Designing a nanobody against an arginine-rich patch of a Eubacteriales transporter

The most distinctive residue at this site is an arginine that sits in a loop between a glycine and another arginine. It belongs to a transporter from Eubacteriales, possibly represented here by just one domain. All structures and binding effects below are computed, and none has been measured.

Target sequence: MFNLFNQSRANRRPPSGPPPNFVPTKGQGKKMNLNAAPLGGNNPATMAVDPGAIFPCVNRFVYIWPTNGPGFWAFVTFVGRRSIAGWRFGRRGFRYFGMDLRNIEEFFCN

Starting nanobody: EVQLVESGGGVVQPGGSLRLSCVASRIDISDDDVAWYRQTPGNQRDWLATIDSGGRTEYADSVKGRFTVSRDNAKNTVYLQMNSLRPEDTALYYCRDDDDDYWGQGTLVTVSS

The predicted pose of the binder on its target:
């Protein structure tokens, strides 16, 4: 039973307050690598994405740097094997969003 | 009815500069995040730069240090200053209102000798 990775009906509401009032600098977060960890060589890391790196951010604000787009604050409510979901913060408030882990370059869990 | 209109594209030599403008009508973009993208045939649109409502900017690594986004809210306009242009910057350039998901028609930039 993997309901911890699915958005429940209780998570239909966005967070009641805004995200942190700062924007972290790229490099202060953790990178999302696309592959498995290196096998002991000096080669760069991996093509497989490790959802375990971002799982501790569930029910927290996370600043996300996408691979193709600007960074943004989100409130993450779900981390699955391939994707995350939650509420993306913008000028018009929160919007529900989902995003493939492969499209995350770096994240900063607040 | 809502329109974003890009202008300022043209033909320029490598190393040259261009300034693009994005003028909005029938929507006030002063409180919105506005972004620039570019596209070459057969490829997805690549994000270049974003300016938020408070004037904070963010850039893709491919253009950081060469391109500058700015806004003039009194004119409902966002600019992209492009310096040190290279042939690989040849593309159709779009502005986008990220908050309302409106796109302009694009303005063509050709960097060629």
């Amino acid at each position: 039973m993997f309901n911890l990775f699915n958005q429940s009906r209780a998570n239909r509401r966005p967070p009641s307050g805004p995200p942190p009032n700062f924007v972290p600098t790229k490099g202060q977060g953790k990178k999302m690598n696309l592959n498995a960890a290196p096998l002991g060589g000096n080669n760069p890391a991996t093509m497989a994405v490790d959802p375990g790196a971002i799982f501790p951010c569930v029910n927290r604000f996370v600043y996300i740097w996408p691979t193709n787009g600007p960074g943004f604050w989100a409130f993450v409510t779900f981390v699955g094997r391939r994707s995350i979901a939650g509420w993306r913060f913008g000028r018009r408030g929160f919007r529900y969003f989902g995003m493939d882990l492969r499209n995350i370059e770096e994240f900063f869990c607040n | 009815e809502v329109q974003l209109v890009e202008s300022g594209g043209g033909v320029v030599q490598p190393g040259g500069s261009l300034r693009l403008s994005c003028v909005a009508s029938r929507i006030d973009i002063s409180d919105d995040d506005v972004a620039w993208y570019r596209q070459t045939p057969g490829n997805q649109r690549d994000w270049l730069a974003t300016i938020d409502s408070g004037g904070r900017t963010e850039y893709a690594d491919s253009v950081k240090g060469r391109f500058t986004v700015s806004r003039d809210n009194a004119k409902n306009t966002v600019y992209l200053q492009m310096n040190s242009l290279r042939p690989e910057d040849t593309a159709l350039y779009y502005c986008r209102d990220d908050d309302d998901d409106y796109w302009g028609q694009g303005t063509l930039v050709t960097v060629s000798s």

Numbering is sequential along each chain, with no antibody scheme. That arginine is target Arg91, and in the starting model binder Asp31, Asp32 and Asp99 gather around it, while binder Asp100 pairs with target Arg92. The nanobody's framework and CDR2 meet another target loop, from Asn68 to Gly71. Each mutant is made from the best design so far and compared with it.

Asp31Glu, in CDR1, is predicted to be harmless but no help. The backbone hydrogen bond to target Arg91 survives, as it needs no particular side chain, while packing against that arginine is lost. Asp31 stays.

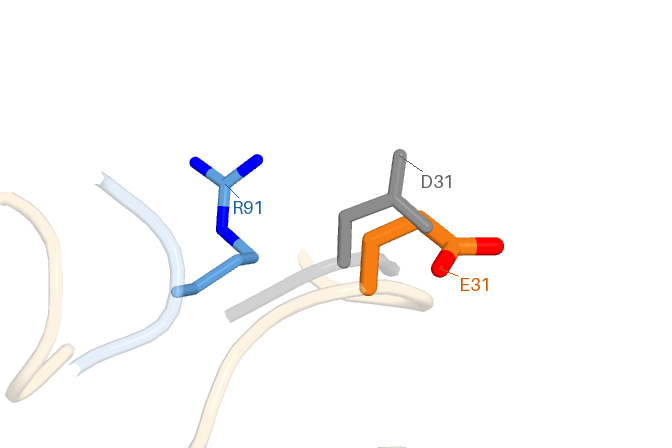
Asp31Glu beside target Arg91, with the old side chain gray, the new one orange and target residues blue. In every panel, a dashed line is a polar contact in that particular model; the text counts only contacts that most of the models share.

Asp98Ile, in CDR3, is computed to be favorable and is carried forward. Aspartate only grazes target Pro70, isoleucine brushes Pro70 and Arg88, and binder Asp31 stops packing against target Arg91. An uncharged side chain may suit this spot, but such faint contacts explain little.

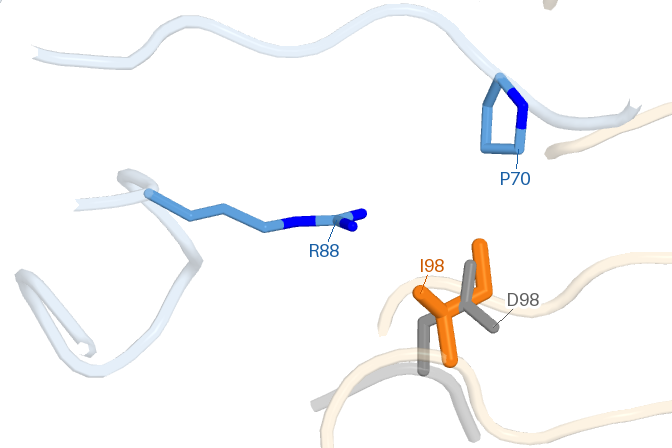
Asp98Ile with target Pro70 and Arg88.

Arg56Tyr, in CDR2, brings a large predicted loss. Although Arg56 lies against target Val23 in the starting model, it has no consistent partner in the best design so far. With tyrosine the nanobody cannot be placed reliably, which the contacts do not explain.

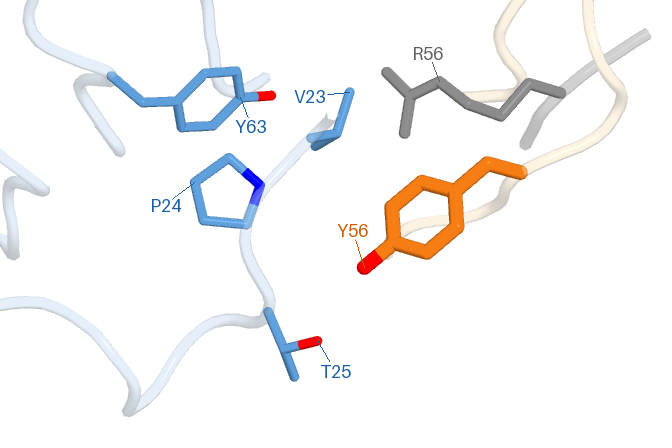
Arg56Tyr with target Val23, Pro24, Thr25 and Tyr63.

With Arg56Lys, the modelled interaction gets much weaker, and the binding geometry is again uncertain. Lysine keeps the positive charge, so arginine's reach or its flat guanidinium group may be what matters. Arg56 stays.

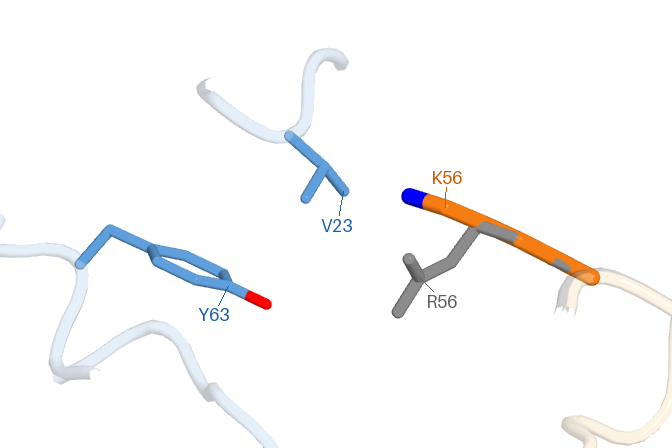
Arg56Lys laid onto the earlier design's pose, near target Val23 and Tyr63.

Asp99Glu, in CDR3, is computed to be neutral and is not adopted. Aspartate rests against target Arg91 and hydrogen bonds to its backbone, whereas glutamate makes a backbone hydrogen bond to target Arg95. The exchange seems roughly even.

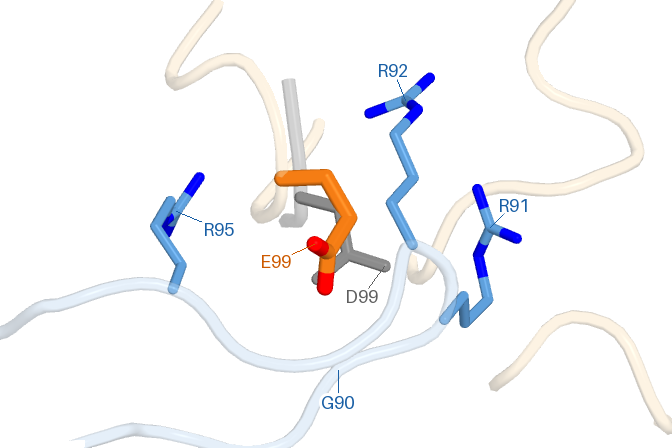
Asp99Glu with target Gly90, Arg91, Arg92 and Arg95.

Ile98Arg is predicted to be very harmful. Isoleucine's light contact with target Pro70 and Arg88 gives way to a complex with no dependable arrangement. Repulsion from Arg88 is a plausible cause, and Ile98 stays.

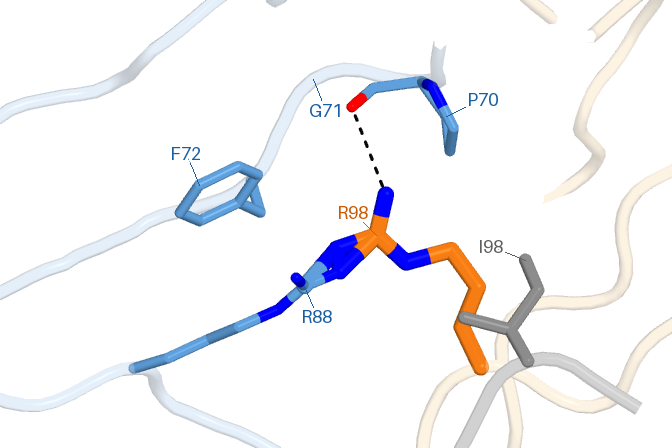
Ile98Arg with target Pro70, Gly71, Phe72 and Arg88.

Asp52Phe, in CDR2, gives a predicted gain and is kept. The aspartate has no regular partner, while the phenyl ring lies against target Pro70, a common pairing of aromatic and proline rings. Binder Ile98 now packs against that proline too, binder Glu58 leaves it, and both Arg56 and Glu58 gain hydrogen bonds to target Tyr63. The benefit may come partly from this rearrangement.

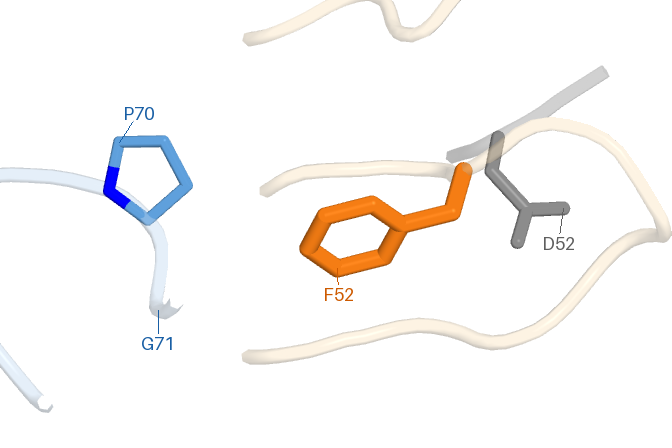
Asp52Phe with target Pro70 and Gly71.

Asp99Gly is computed to be unfavorable. By now Asp99 holds target Arg91 through a salt bridge, packing and a hydrogen bond to the arginine's backbone, and it also makes a backbone hydrogen bond to target Arg95. Glycine, lacking a side chain, only skims Arg91, which probably accounts for the loss.

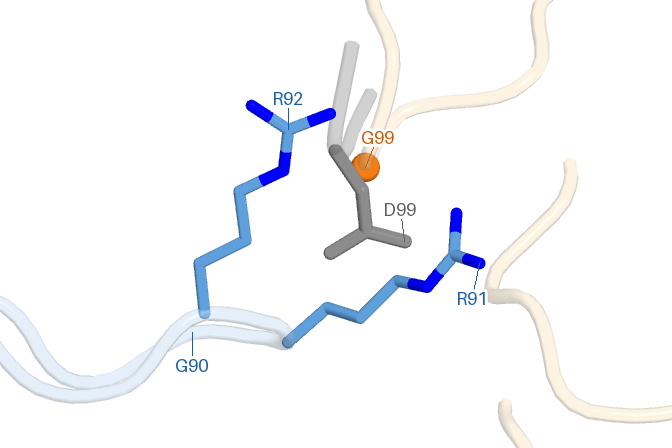
Asp99Gly with target Gly90, Arg91 and Arg92.

Asp99Tyr makes the modelled interaction far weaker. Tyrosine keeps the backbone bond to target Arg95 and leans on Gly90, but gives up the contacts with Arg91. Packing by a ring appears to be a poor trade for the carboxylate, so Asp99 stays.

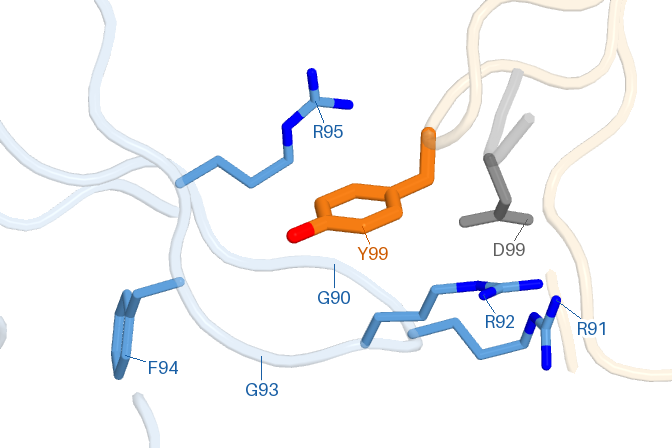
Asp99Tyr with the target stretch from Gly90 to Arg95.

Glu58Ala, in CDR2, is predicted to be very harmful and is dropped. Glutamate hydrogen bonds to target Tyr63 and the backbone of Gly71. A methyl group can do neither, which may be why the mutant finds no convincing position on the target.

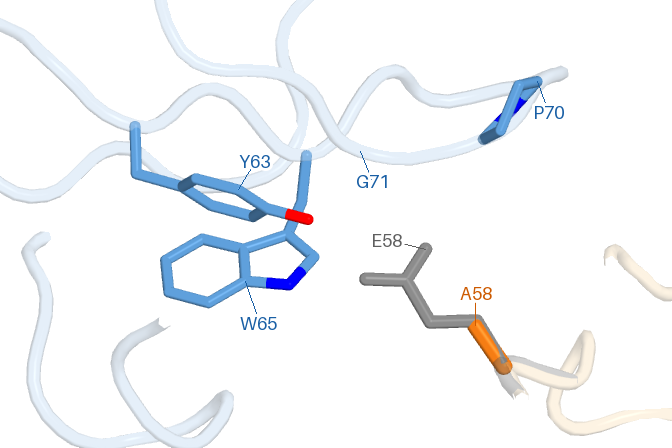
Glu58Ala laid onto the earlier design's pose, near target Tyr63, Trp65, Pro70 and Gly71.

Asp32Lys, in CDR1, is a predicted loss. Lysine still packs against target Arg91, but the salt bridge is replaced by like charges side by side, and binder Asp99 loses its bond to the Arg91 backbone. Repulsion is the likely reason, and the mutant is set aside.

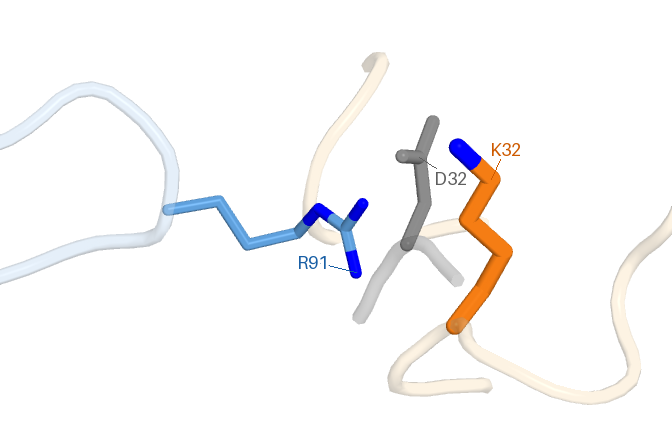
Asp32Lys beside target Arg91.

Asp100Trp, in CDR3, is computed to be strongly unfavorable. It removes the salt bridge to target Arg92 and leaves no trustworthy model of the complex. Both the missing charge and the bulky indole could contribute.

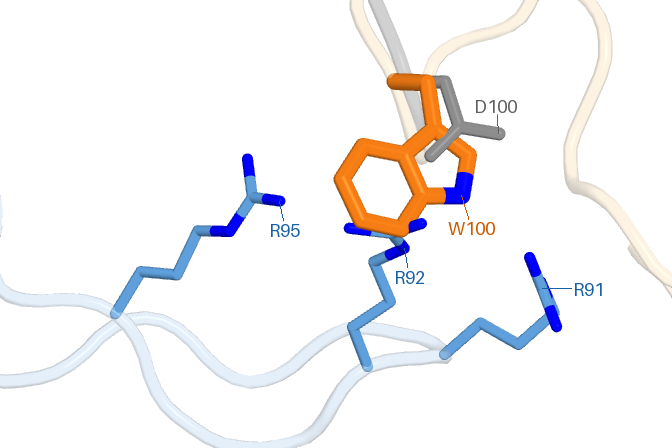
Asp100Trp laid onto the earlier design's pose, near target Arg91, Arg92 and Arg95.

Ile98Gln leaves the modelled interaction about as strong as before. Glutamine only brushes target Pro70, where isoleucine packs against it, so close hydrophobic contact seems dispensable here. Being uncharged may matter more. Ile98 is retained.

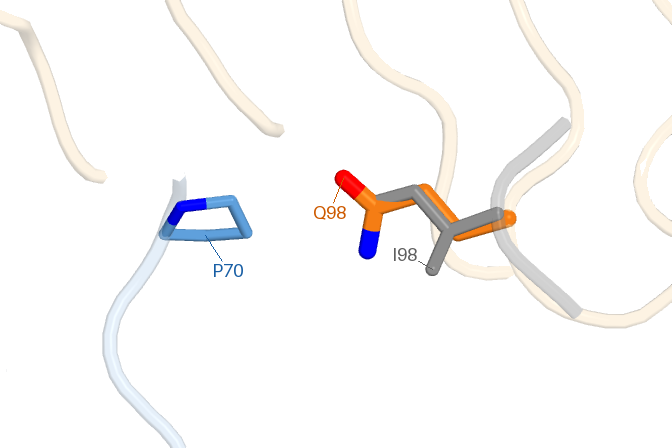
Ile98Gln beside target Pro70.

Asp100Lys is predicted to be harmful. Lysine cannot form the salt bridge to target Arg92 and hardly reaches it. Binder Ser53 picks up packing and a hydrogen bond with target Arg91, apparently too little to compensate, and Asp100 stays.

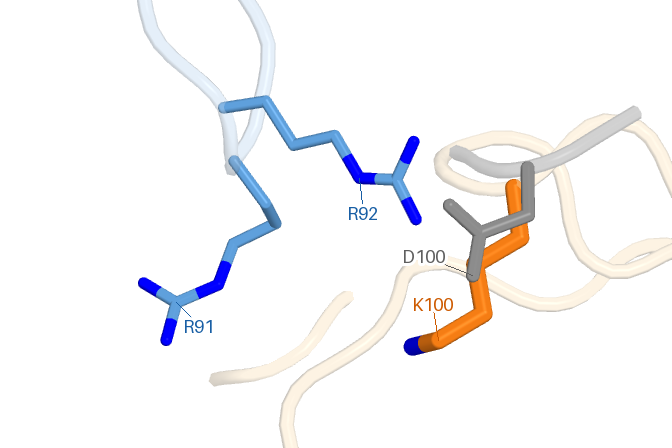
Asp100Lys with target Arg91 and Arg92.

With Asp32Trp in CDR1 and Asp97Glu in CDR3 together, the modelled interaction gets stronger, and both substitutions are kept. Tryptophan preserves packing against target Arg91 but gives up the salt bridge, while Glu97 forms one with Arg91 that the shorter Asp97 does not. Elsewhere, binder Asp100 gains a salt bridge to target Arg95, and binder Phe52 no longer packs against target Pro70. An aromatic face and a nearby carboxylate could suit an arginine well, but neither substitution is tested alone, so the credit belongs to the pair.

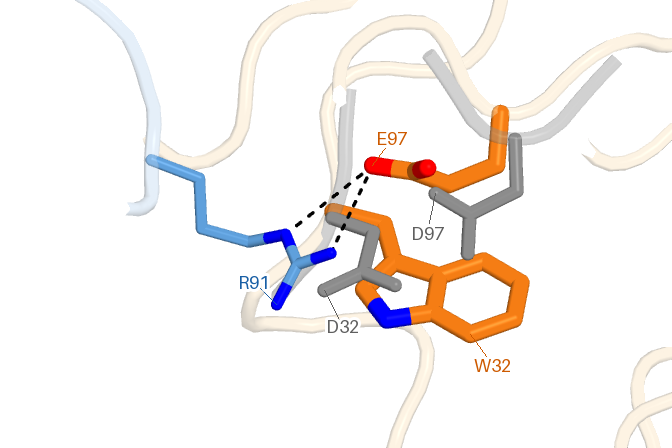
Asp32Trp and Asp97Glu with target Arg91.

Asp99Phe produces a large predicted loss and is discarded. Phenylalanine lies against target Gly90 and Arg95 and keeps the backbone bond to Arg95, and binder Phe52 returns to target Pro70. As with tyrosine, however, the packing and hydrogen bond with Arg91 disappear, which probably outweighs the new contacts.

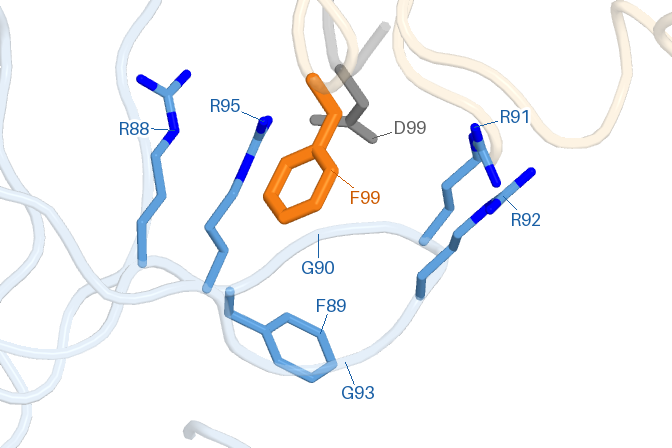
Asp99Phe with target Arg88 through Gly93, and Arg95.

Glu58Arg is computed to be highly unfavorable. It replaces the acceptor that bonds to target Tyr63 and the Gly71 backbone with a long, positive donor, and the nanobody's placement becomes unreliable. Together with the alanine mutant, this suggests that the carboxylate itself is needed.

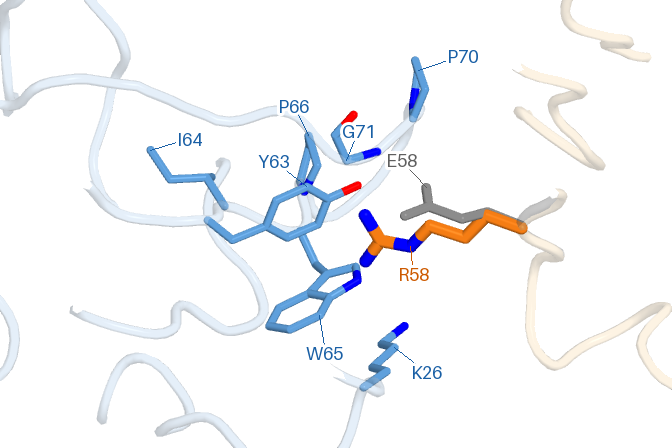
Glu58Arg laid onto the earlier design's pose, with target residues including Lys26, Tyr63, Trp65 and Gly71.

The best design overall carries Asp32Trp, Asp52Phe, Asp97Glu and Asp98Ile. It represents a large predicted gain over the start, although its modelled interface is only moderately certain.

Final nanobody: EVQLVESGGGVVQPGGSLRLSCVASRIDISDWDVAWYRQTPGNQRDWLATIFSGGRTEYADSVKGRFTVSRDNAKNTVYLQMNSLRPEDTALYYCREIDDDYWGQGTLVTVSS

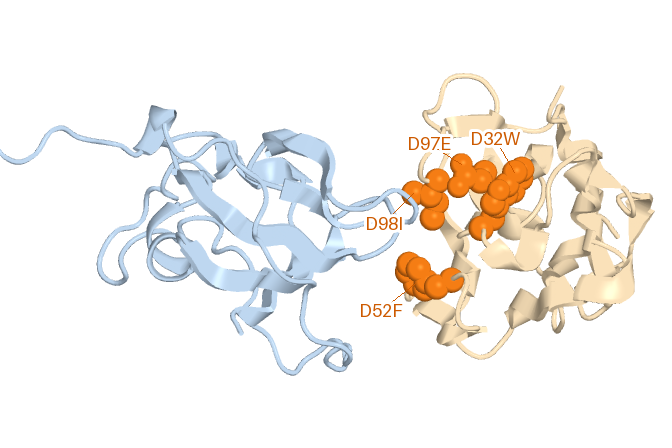
The whole final complex, with the target pale blue, the binder pale orange and side chains that differ from the start as orange spheres.

The predictions favor a binder that meets target Arg91, Arg92 and Arg95 with an acidic CDR3. Binder Asp100 pairs with these arginines, and position 99 needs an acid, with glutamate about as good as aspartate where it was tried. Binder Trp32 and Glu97 are favored as a pair around target Arg91.

Around target Pro70, the models prefer an uncharged residue at binder position 98, either isoleucine or glutamine, and phenylalanine over aspartate at 52, even though that ring's contact does not persist. They also favor keeping binder Glu58 for target Tyr63 and Gly71, and binder Arg56 for target Val23 and Tyr63. Binder Arg45, Trp47 and Thr50 contact the target from Asn68 to Pro70, but are never varied.

The changes to avoid, on these predictions, are a positive charge at binder position 32, 58, 98 or 100, an aromatic ring at 56, 99 or 100, and trimming away the acid at 58 or 99. Even the conservative step from arginine to lysine at 56 is predicted to be very harmful.